# Minibinder design against a HEAT repeat protein from Actinomycetes

Target sequence (possibly one domain of the protein): MTPSSPTAPPAGAHPRVLLAAAAAAFGEDAVVDWCCRLVGERERPDDPDLRWLGGSEDWPGYWCRVWGCRGLLYVWPPGEAGRGRTVDVVGQALRDEHWRVREMGLKVARARVLADLTGTVARLREDPNARVRAAAERALVALAAVDGPAD

Starting binder: SEKLKELEKRAKELEKEVVKENKKDLKDQVKEYKKQKKEILEKYAPSEGDEEGRKEKRRELKDLSIDMQYDLTSLAWDYELDLEEVAALL

Backbone model:
């Protein structure tokens, strides 16, 4: 029996390393699709092992949405193709029932400077969860800096 | 030059302030988890003789452990601290 190519990502590696390895193994477009589907709660039987995203099957179900959303910090559709879907998915994360998913959505909105989501981000300043409120403030600072007229 | 030395001094001072603030944030997070653990233990103390109570307690403690594991790991990565530095704050 011949060992296959790497079948599992390095344990404990930073998500940046994990997502780069997943993109190399499965293709970046496939990993983006996978991350988006995890936020929408549409896992498939043939999806890769969650360890490629730093996740675990043993954790409560909402963590899949967290890891899918976190993946979007490190993989993203090239150019404008697919951008609308990923922005919509991040918007969905910002409205999730679980505060950890909302907080992760704010981190993505900040890092990717998703100006289309500014209104939703602004409403999260009133979120019942203190960490979500703090993440919303940080995202708004980033969004306000680029929300003006095009230069 | 003298301007370069001044900029290097200021950068070093800012780096120390950031490290101090990051370590404080980690300590505060650990303190919060210890508080939540204590609250869970107190919540279920009357139910220790009850299998349903013990099961619920274990579930909540597992959820808290998951939260702590995720948060401390994420903060360590964000703050560029190694595991030894994180352990020293516990």
């Amino acid at each position: 029996m011949t060992p296959s190519s790497p079948t599992a990502p390095p344990a404990g590696a930073h998500p940046r390393v994990l997502l780069a390895a997943a993109a190399a193994a499965f293709g970046e477009d496939a990993v983006v699709d996978w991350c988006c589907r995890l936020v929408g709660e549409r896992e498939r039987p043939d999806d890769p092992d969650l360890r490629w995203l730093g996740g675990s099957e043993d954790w409560p179900g909402y963590w899949c949405r967290v890891w899918g959303c976190r993946g979007l910090l490190y993989v993203w559709p090239p150019g404008e193709a697919g951008r609308g879907r990923t922005v919509d998915v991040v918007g969905q994360a910002l409205r999730d029932e679980h505060w950890r998913v909302r907080e992760m959505g704010l981190k993505v909105a900040r890092a990717r400077v998703l100006a289309d989501l500014t209104g939703t981000v602004a409403r999260l300043r009133e979120d019942p969860n203190a960490r979500v409120r703090a993440a919303a403030e940080r995202a708004l600072v980033a969004l306000a800096a680029v929300d003006g007229p095009a230069d | 030059s003298e301007k370069l030395k001044e900029l290097e001094k200021r950068a070093k001072e800012l780096e120390k302030e950031v490290v101090k603030e990051n370590k404080k944030d980690l300590k505060d997070q650990v303190k919060e988890y210890k508080k939540q653990k204590k609250e869970i233990l107190e919540k279920y103390a009357p139910s220790e003789g009850d299998e349903e109570g013990r099961k619920e307690k274990r579930r909540e403690l597992k959820d808290l452990s998951i939260d702590m594991q995720y948060d401390l790991t994420s903060l360590a990565w964000d703050y560029e601290l190694d595991l030894e530095e994180v352990a020293a704050l516990l």

Every structure and binding effect described here was computed, not measured.

## The middle of the binder's second helix

The first variant combined K62→R, I66→L and Q69→L in the binder's second helix, and left the predicted interaction about the same. R62 hydrogen-bonded to the backbone of target D58, which lysine had only grazed. L66 kept contact with target W59 but lost isoleucine's contacts with P60 and W63, while L69 lay against W59 as glutamine had. Gains and losses may have cancelled, and the starting design remained the parent.

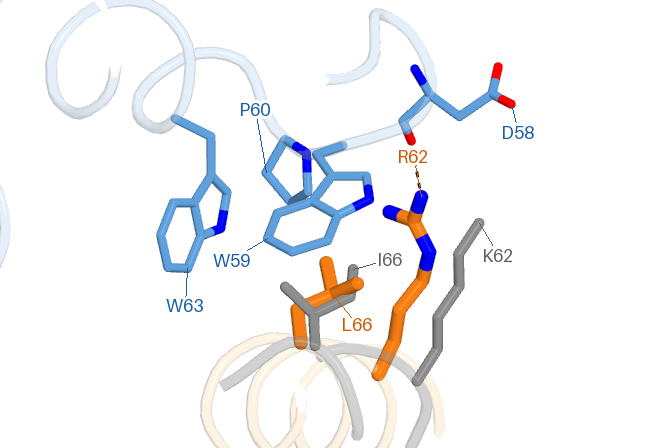
I66→L and K62→R near target D58, W59, P60 and W63, with old side chains gray, new ones orange and target residues blue. Dashes in these pictures mark polar contacts in a single prediction; the text counts only contacts that most of the models share.

Relative to the parent, Q29→F, D67→S and Y70→F together weakened the predicted association. Binder Q29, in the first helix, had made no lasting contact, but D67 had formed a salt bridge with target R100, and Y70 had rested on target W59 and W63. The variant could not be placed reliably. Losing the charge pair was a plausible cause, though no replacement was isolated.

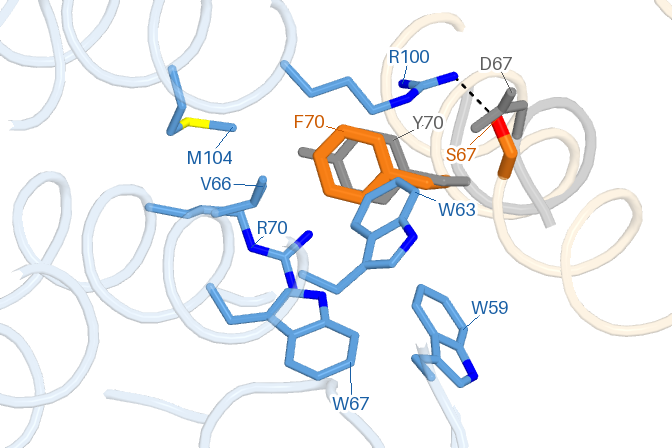
Y70→F and D67→S near target W59, W63, W67 and R100.

For S74→I, binding was expected to fall. The serine, one turn beyond binder Y70, had no steady partner, and the variant's position on the target was uncertain. The larger, branched side chain may have lacked room in this arrangement.

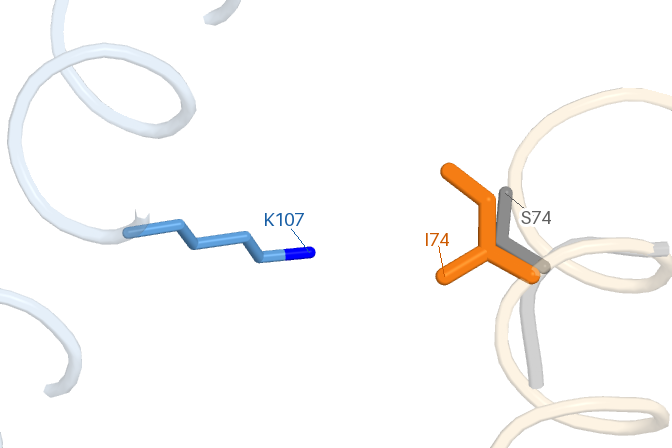
S74→I, overlaid on the parent's pose, beside target K107.

D67→L yielded a binder predicted to grip the target far less firmly, with no dependable pose. Leucine resembles aspartate in shape but has no charge, which suggested that the salt bridge to target R100 mattered more than simply filling the space.

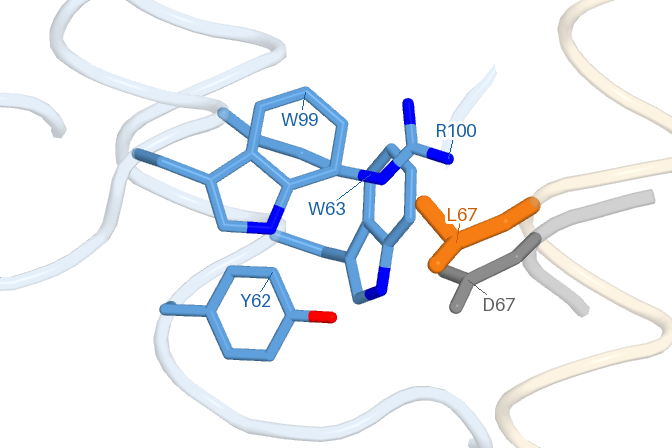
D67→L, overlaid on the parent's pose, near target Y62, W63, W99 and R100.

The predicted consequence of Y70→R was a large loss in complex formation, again without a clear pose. The replacement removed a ring from target W59 and W63 and added positive charge near an arginine-rich surface, where it was probably unwelcome.

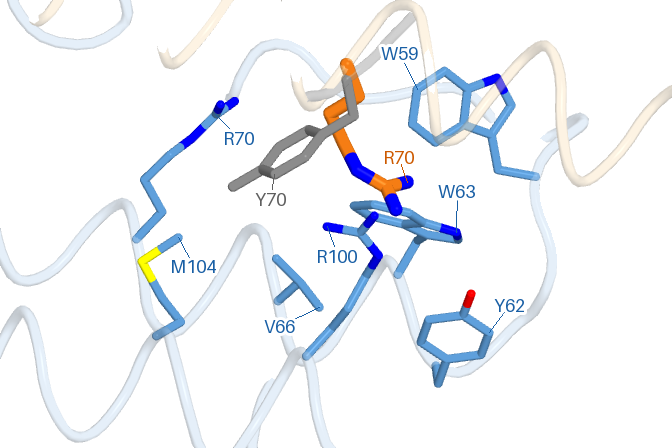
Y70→R, overlaid on the parent's pose, near target W59, W63, R70 and R100.

## The first helix and the flanks of the interface

The thing to know about E21→K is that it strengthened the modelled interaction. Neither residue at this first-helix position touched the target consistently, so contacts did not explain the gain. This variant became the parent.

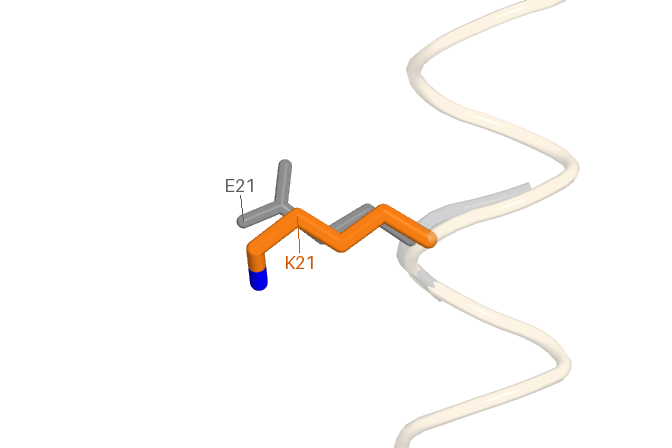
E21→K, with the old binder overlaid on the new pose and no target residue close enough to draw.

S74→I, E80→M and L81→M together greatly weakened the predicted association. None of these second-helix positions had held a steady contact in the parent, and the variant had no trustworthy placement, leaving the cause unresolved.

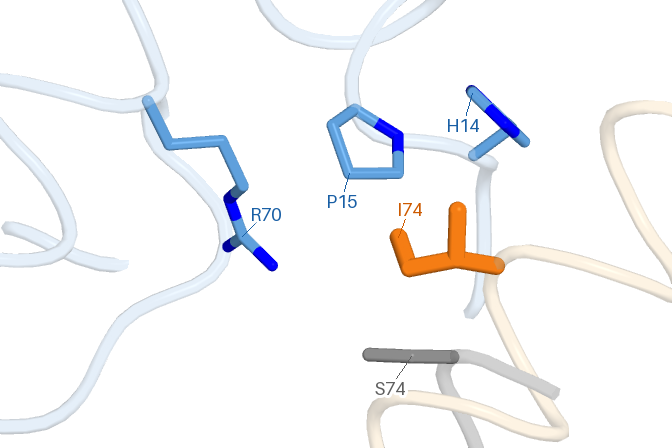
S74→I near target H14, P15 and R70.

For I66→M, D67→S and Q69→A, binding was expected to drop. M66 still lay against target W59 and P60 but no longer W63. S67 only brushed target W63 and R100, with the salt bridge gone, and A69 did not reach W59. Packing and charge pairing were lost together, so their shares could not be separated.

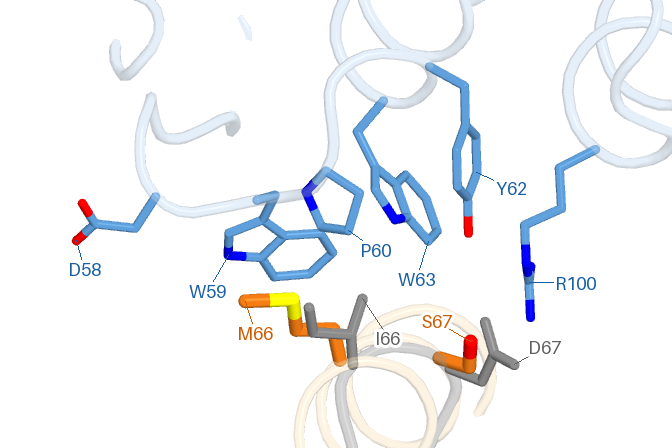
I66→M and D67→S near target W59, P60, W63 and R100.

S74→I alone, now in the parent carrying K21, gave a binder predicted to hold the target much less firmly. Its pose was again undefined, so the first-helix change had apparently done nothing to accommodate isoleucine.

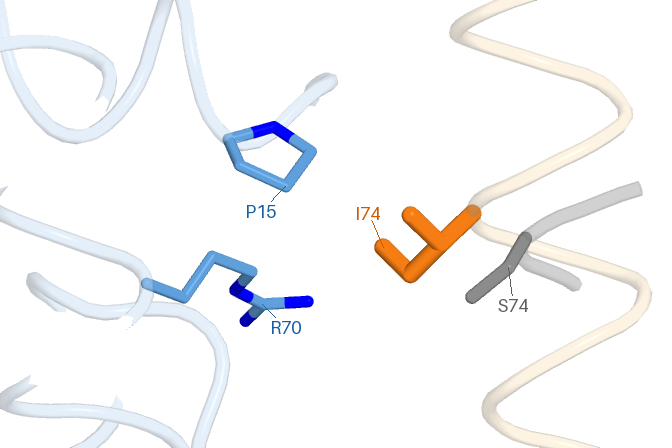
S74→I near target P15 and R70.

E80→M alone brought a large predicted loss in complex formation. Neither side chain engaged the target steadily. Binder Q69 lost its contact with target W59, but that distant change hardly explained so large an effect.

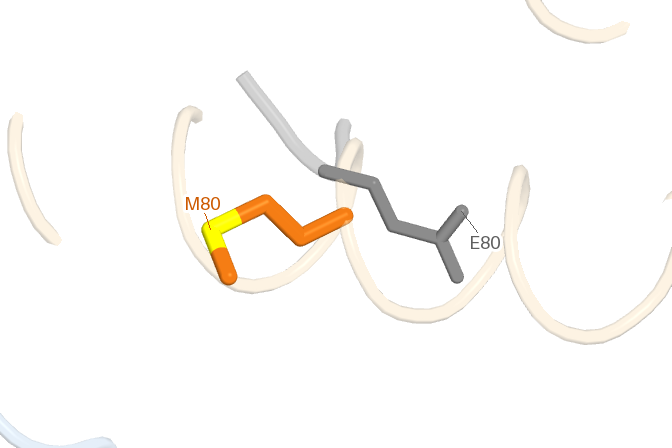
E80→M, with no target residue close enough to draw.

The combination of K62→H, D67→Y and W77→N sharply weakened the modelled interaction and left the pose uncertain. It altered a glancing contact with target D58, removed the charge facing R100, and took away the large ring lying on target H14 and P15. Either of the last two could have been costly.

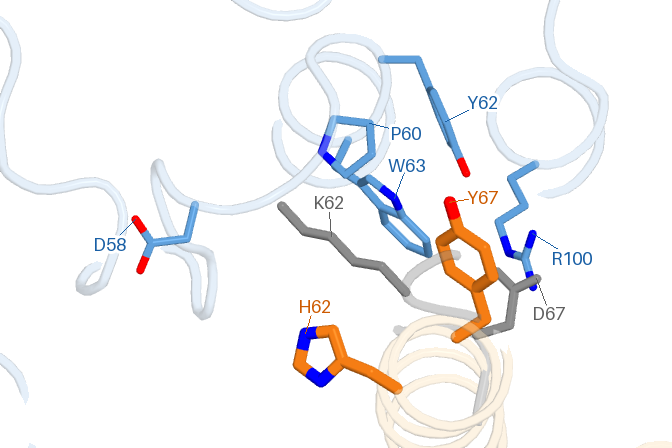
D67→Y and K62→H near target D58, Y62, W63 and R100.

L81→M did not appreciably alter the predicted association. Both side chains are hydrophobic and similar in size, and neither made a lasting target contact. The parent still differed from the start only by E21→K.

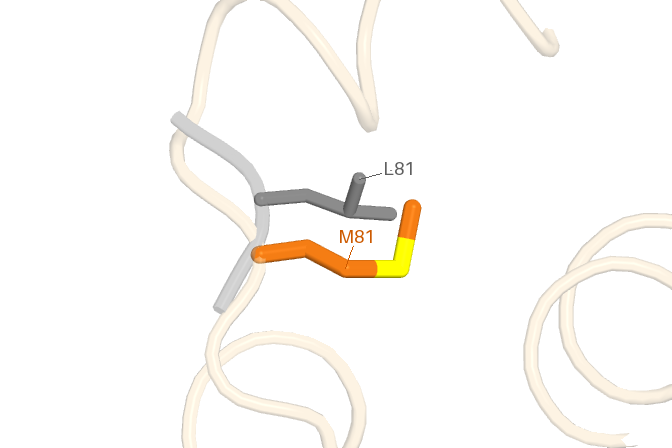
L81→M, with no target residue close enough to draw.

## The patch around the target's W63 and W67

For Y70→N, S74→I and L81→M together, binding was expected to rise, and the binder shifted on the target. N70 still lay against target W59 and W63 and added a hydrogen bond to W67. I74 settled against target W63, W67, R70 and M104, a largely hydrophobic patch that serine had left unused. M81 made no steady contact.

In the shifted pose, binder K62 formed a salt bridge with target D58, and binder D67 hydrogen-bonded to target Y62. Binder Q69 left target W59, and binder D71 lost its salt bridge to target R131. The smaller residue at 70 may have let the helix sit where isoleucine could fit. All three replacements were carried forward in the new parent.

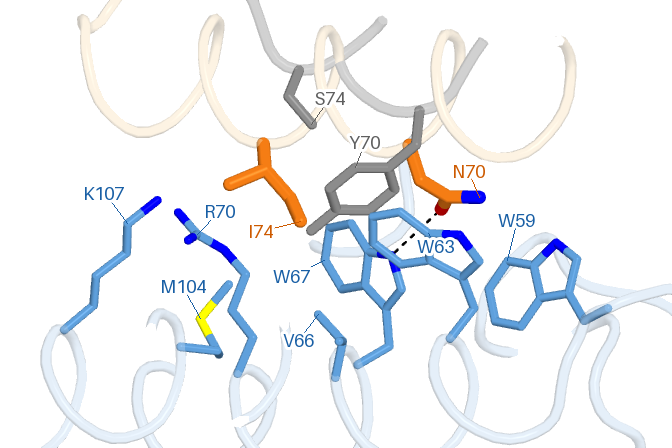
Y70→N and S74→I near target W59, W63, W67, R70 and M104.

The reversion N70→Y yielded a binder predicted to grip far less firmly, with no reliable pose. Tyrosine removed the amide that had bonded to target W67 and restored a bulky ring. Every variant pairing binder Y70 with I74 had fared worse than its parent, suggesting that the two were incompatible.

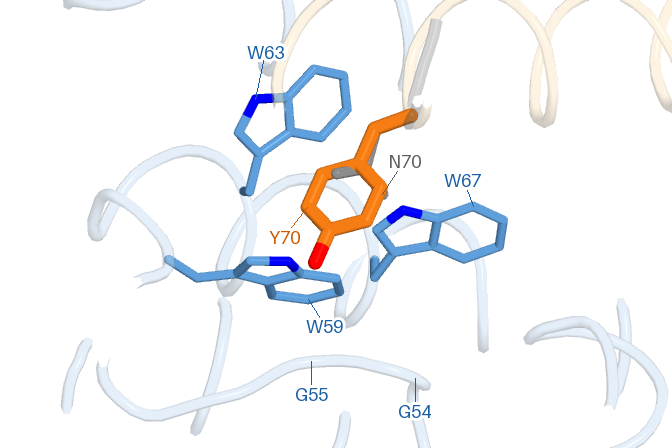
N70→Y, overlaid on the parent's pose, near target W59, W63 and W67.

The predicted consequence of I74→L was a loss in complex formation. Leucine touched the same target residues, W63, W67, R70 and M104, but the hydrogen bond from binder N70 to target W67 disappeared. Branching farther from the backbone probably changed the fit enough to disturb that neighbor.

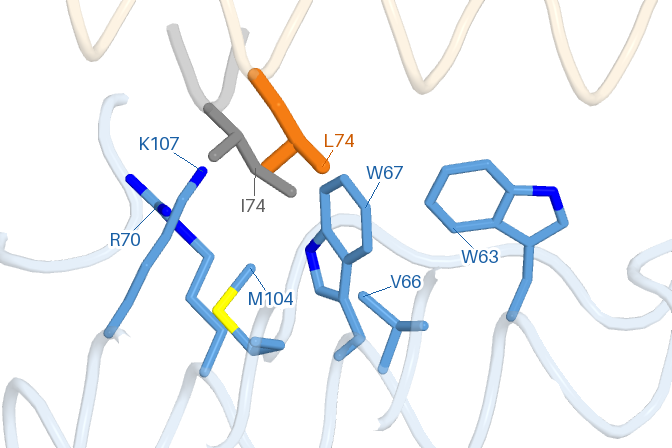
I74→L among target W63, W67, R70 and M104.

## The charged contacts and the far end of the second helix

E80→M, tried in the parent carrying N70, I74 and M81, strengthened the modelled interaction. Methionine still had no steady target partner. However, binder D82 and E85 gained salt bridges to target R138 and R110, and binder D67 gained packing against target W63. The effect seemed indirect and dependent on the parent, since the same replacement had been harmful earlier. This variant became the parent.

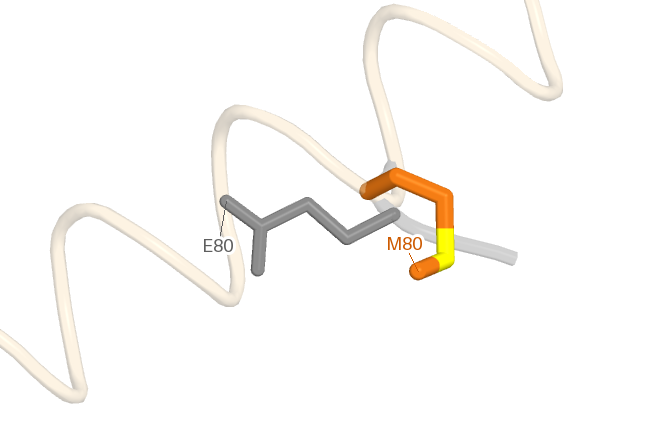
E80→M, with no target residue near enough to be shown.

D67→E greatly weakened the predicted association, and no clear pose emerged. The aspartate had hydrogen-bonded to target Y62 and W63 while pairing with R100. Glutamate kept the charge but added a methylene, so this site appeared to require the right reach as well.

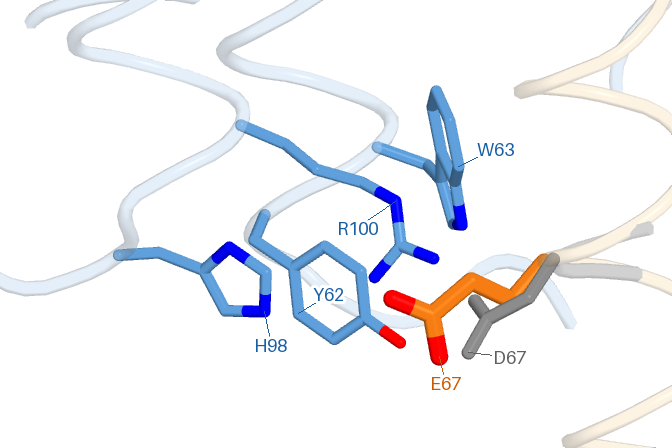
D67→E, overlaid on the parent's pose, near target Y62, W63, H98 and R100.

For I66→W, D71→Q and W77→I, binding was expected to fall steeply, and the variant could not be positioned with confidence. It put a much larger residue where isoleucine had met target W59 and P60, neutralized a partner of target R100, and shrank the side chain covering target H14, P15 and R16. Any of these could have contributed.

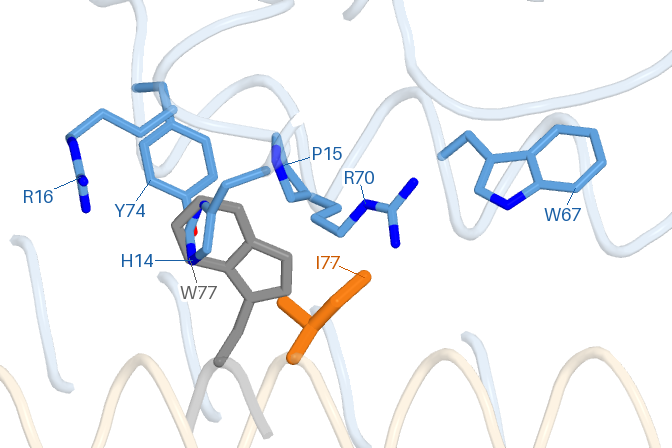
W77→I near target H14, P15, R16 and Y74.

## What this target wants from a binder

The best design carried E21→K, Y70→N, S74→I, E80→M and L81→M. It had a confidently modelled interface and was predicted to bind far better than the start.

Final binder: SEKLKELEKRAKELEKEVVKKNKKDLKDQVKEYKKQKKEILEKYAPSEGDEEGRKEKRRELKDLSIDMQNDLTILAWDYMMDLEEVAALL

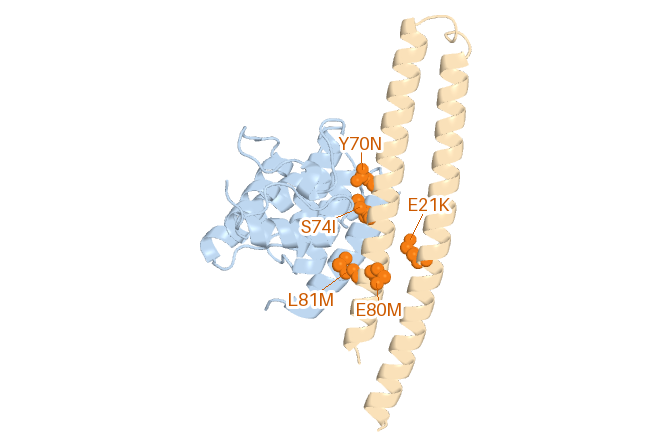
The final complex, with the target pale blue, the binder pale orange and side chains that differ from the start as orange spheres.

The predictions favored a single helix laid across the target's tryptophans, with acidic side chains meeting the surrounding basic residues. At the center, they favored binder N70 and I74 as a pair: a small amide bonding to target W67, and a β-branched hydrophobic residue against target W63, W67 and M104. Binder position 67 was best left as aspartate, which joined D71 in pairing with target R100.

At one end, binder K62 paired with target D58, and I66 covered target W59 and P60. Toward the other, binder T73 touched target W67, and W77 lay on target H14, P15 and R16. Binder D78 paired with target R70 and K107, D82 with R138, and E85 with R110. These supporting contacts were modelled but never tested one at a time.

The predictions argued against neutralizing or lengthening binder D67, placing arginine at 70, combining Y70 with I74, and treating leucine as equivalent to isoleucine at 74. They favored K21 and M80 without direct contacts, but M80 only in the parent with the shifted pose, so a replacement's value should be checked again whenever the pose changes.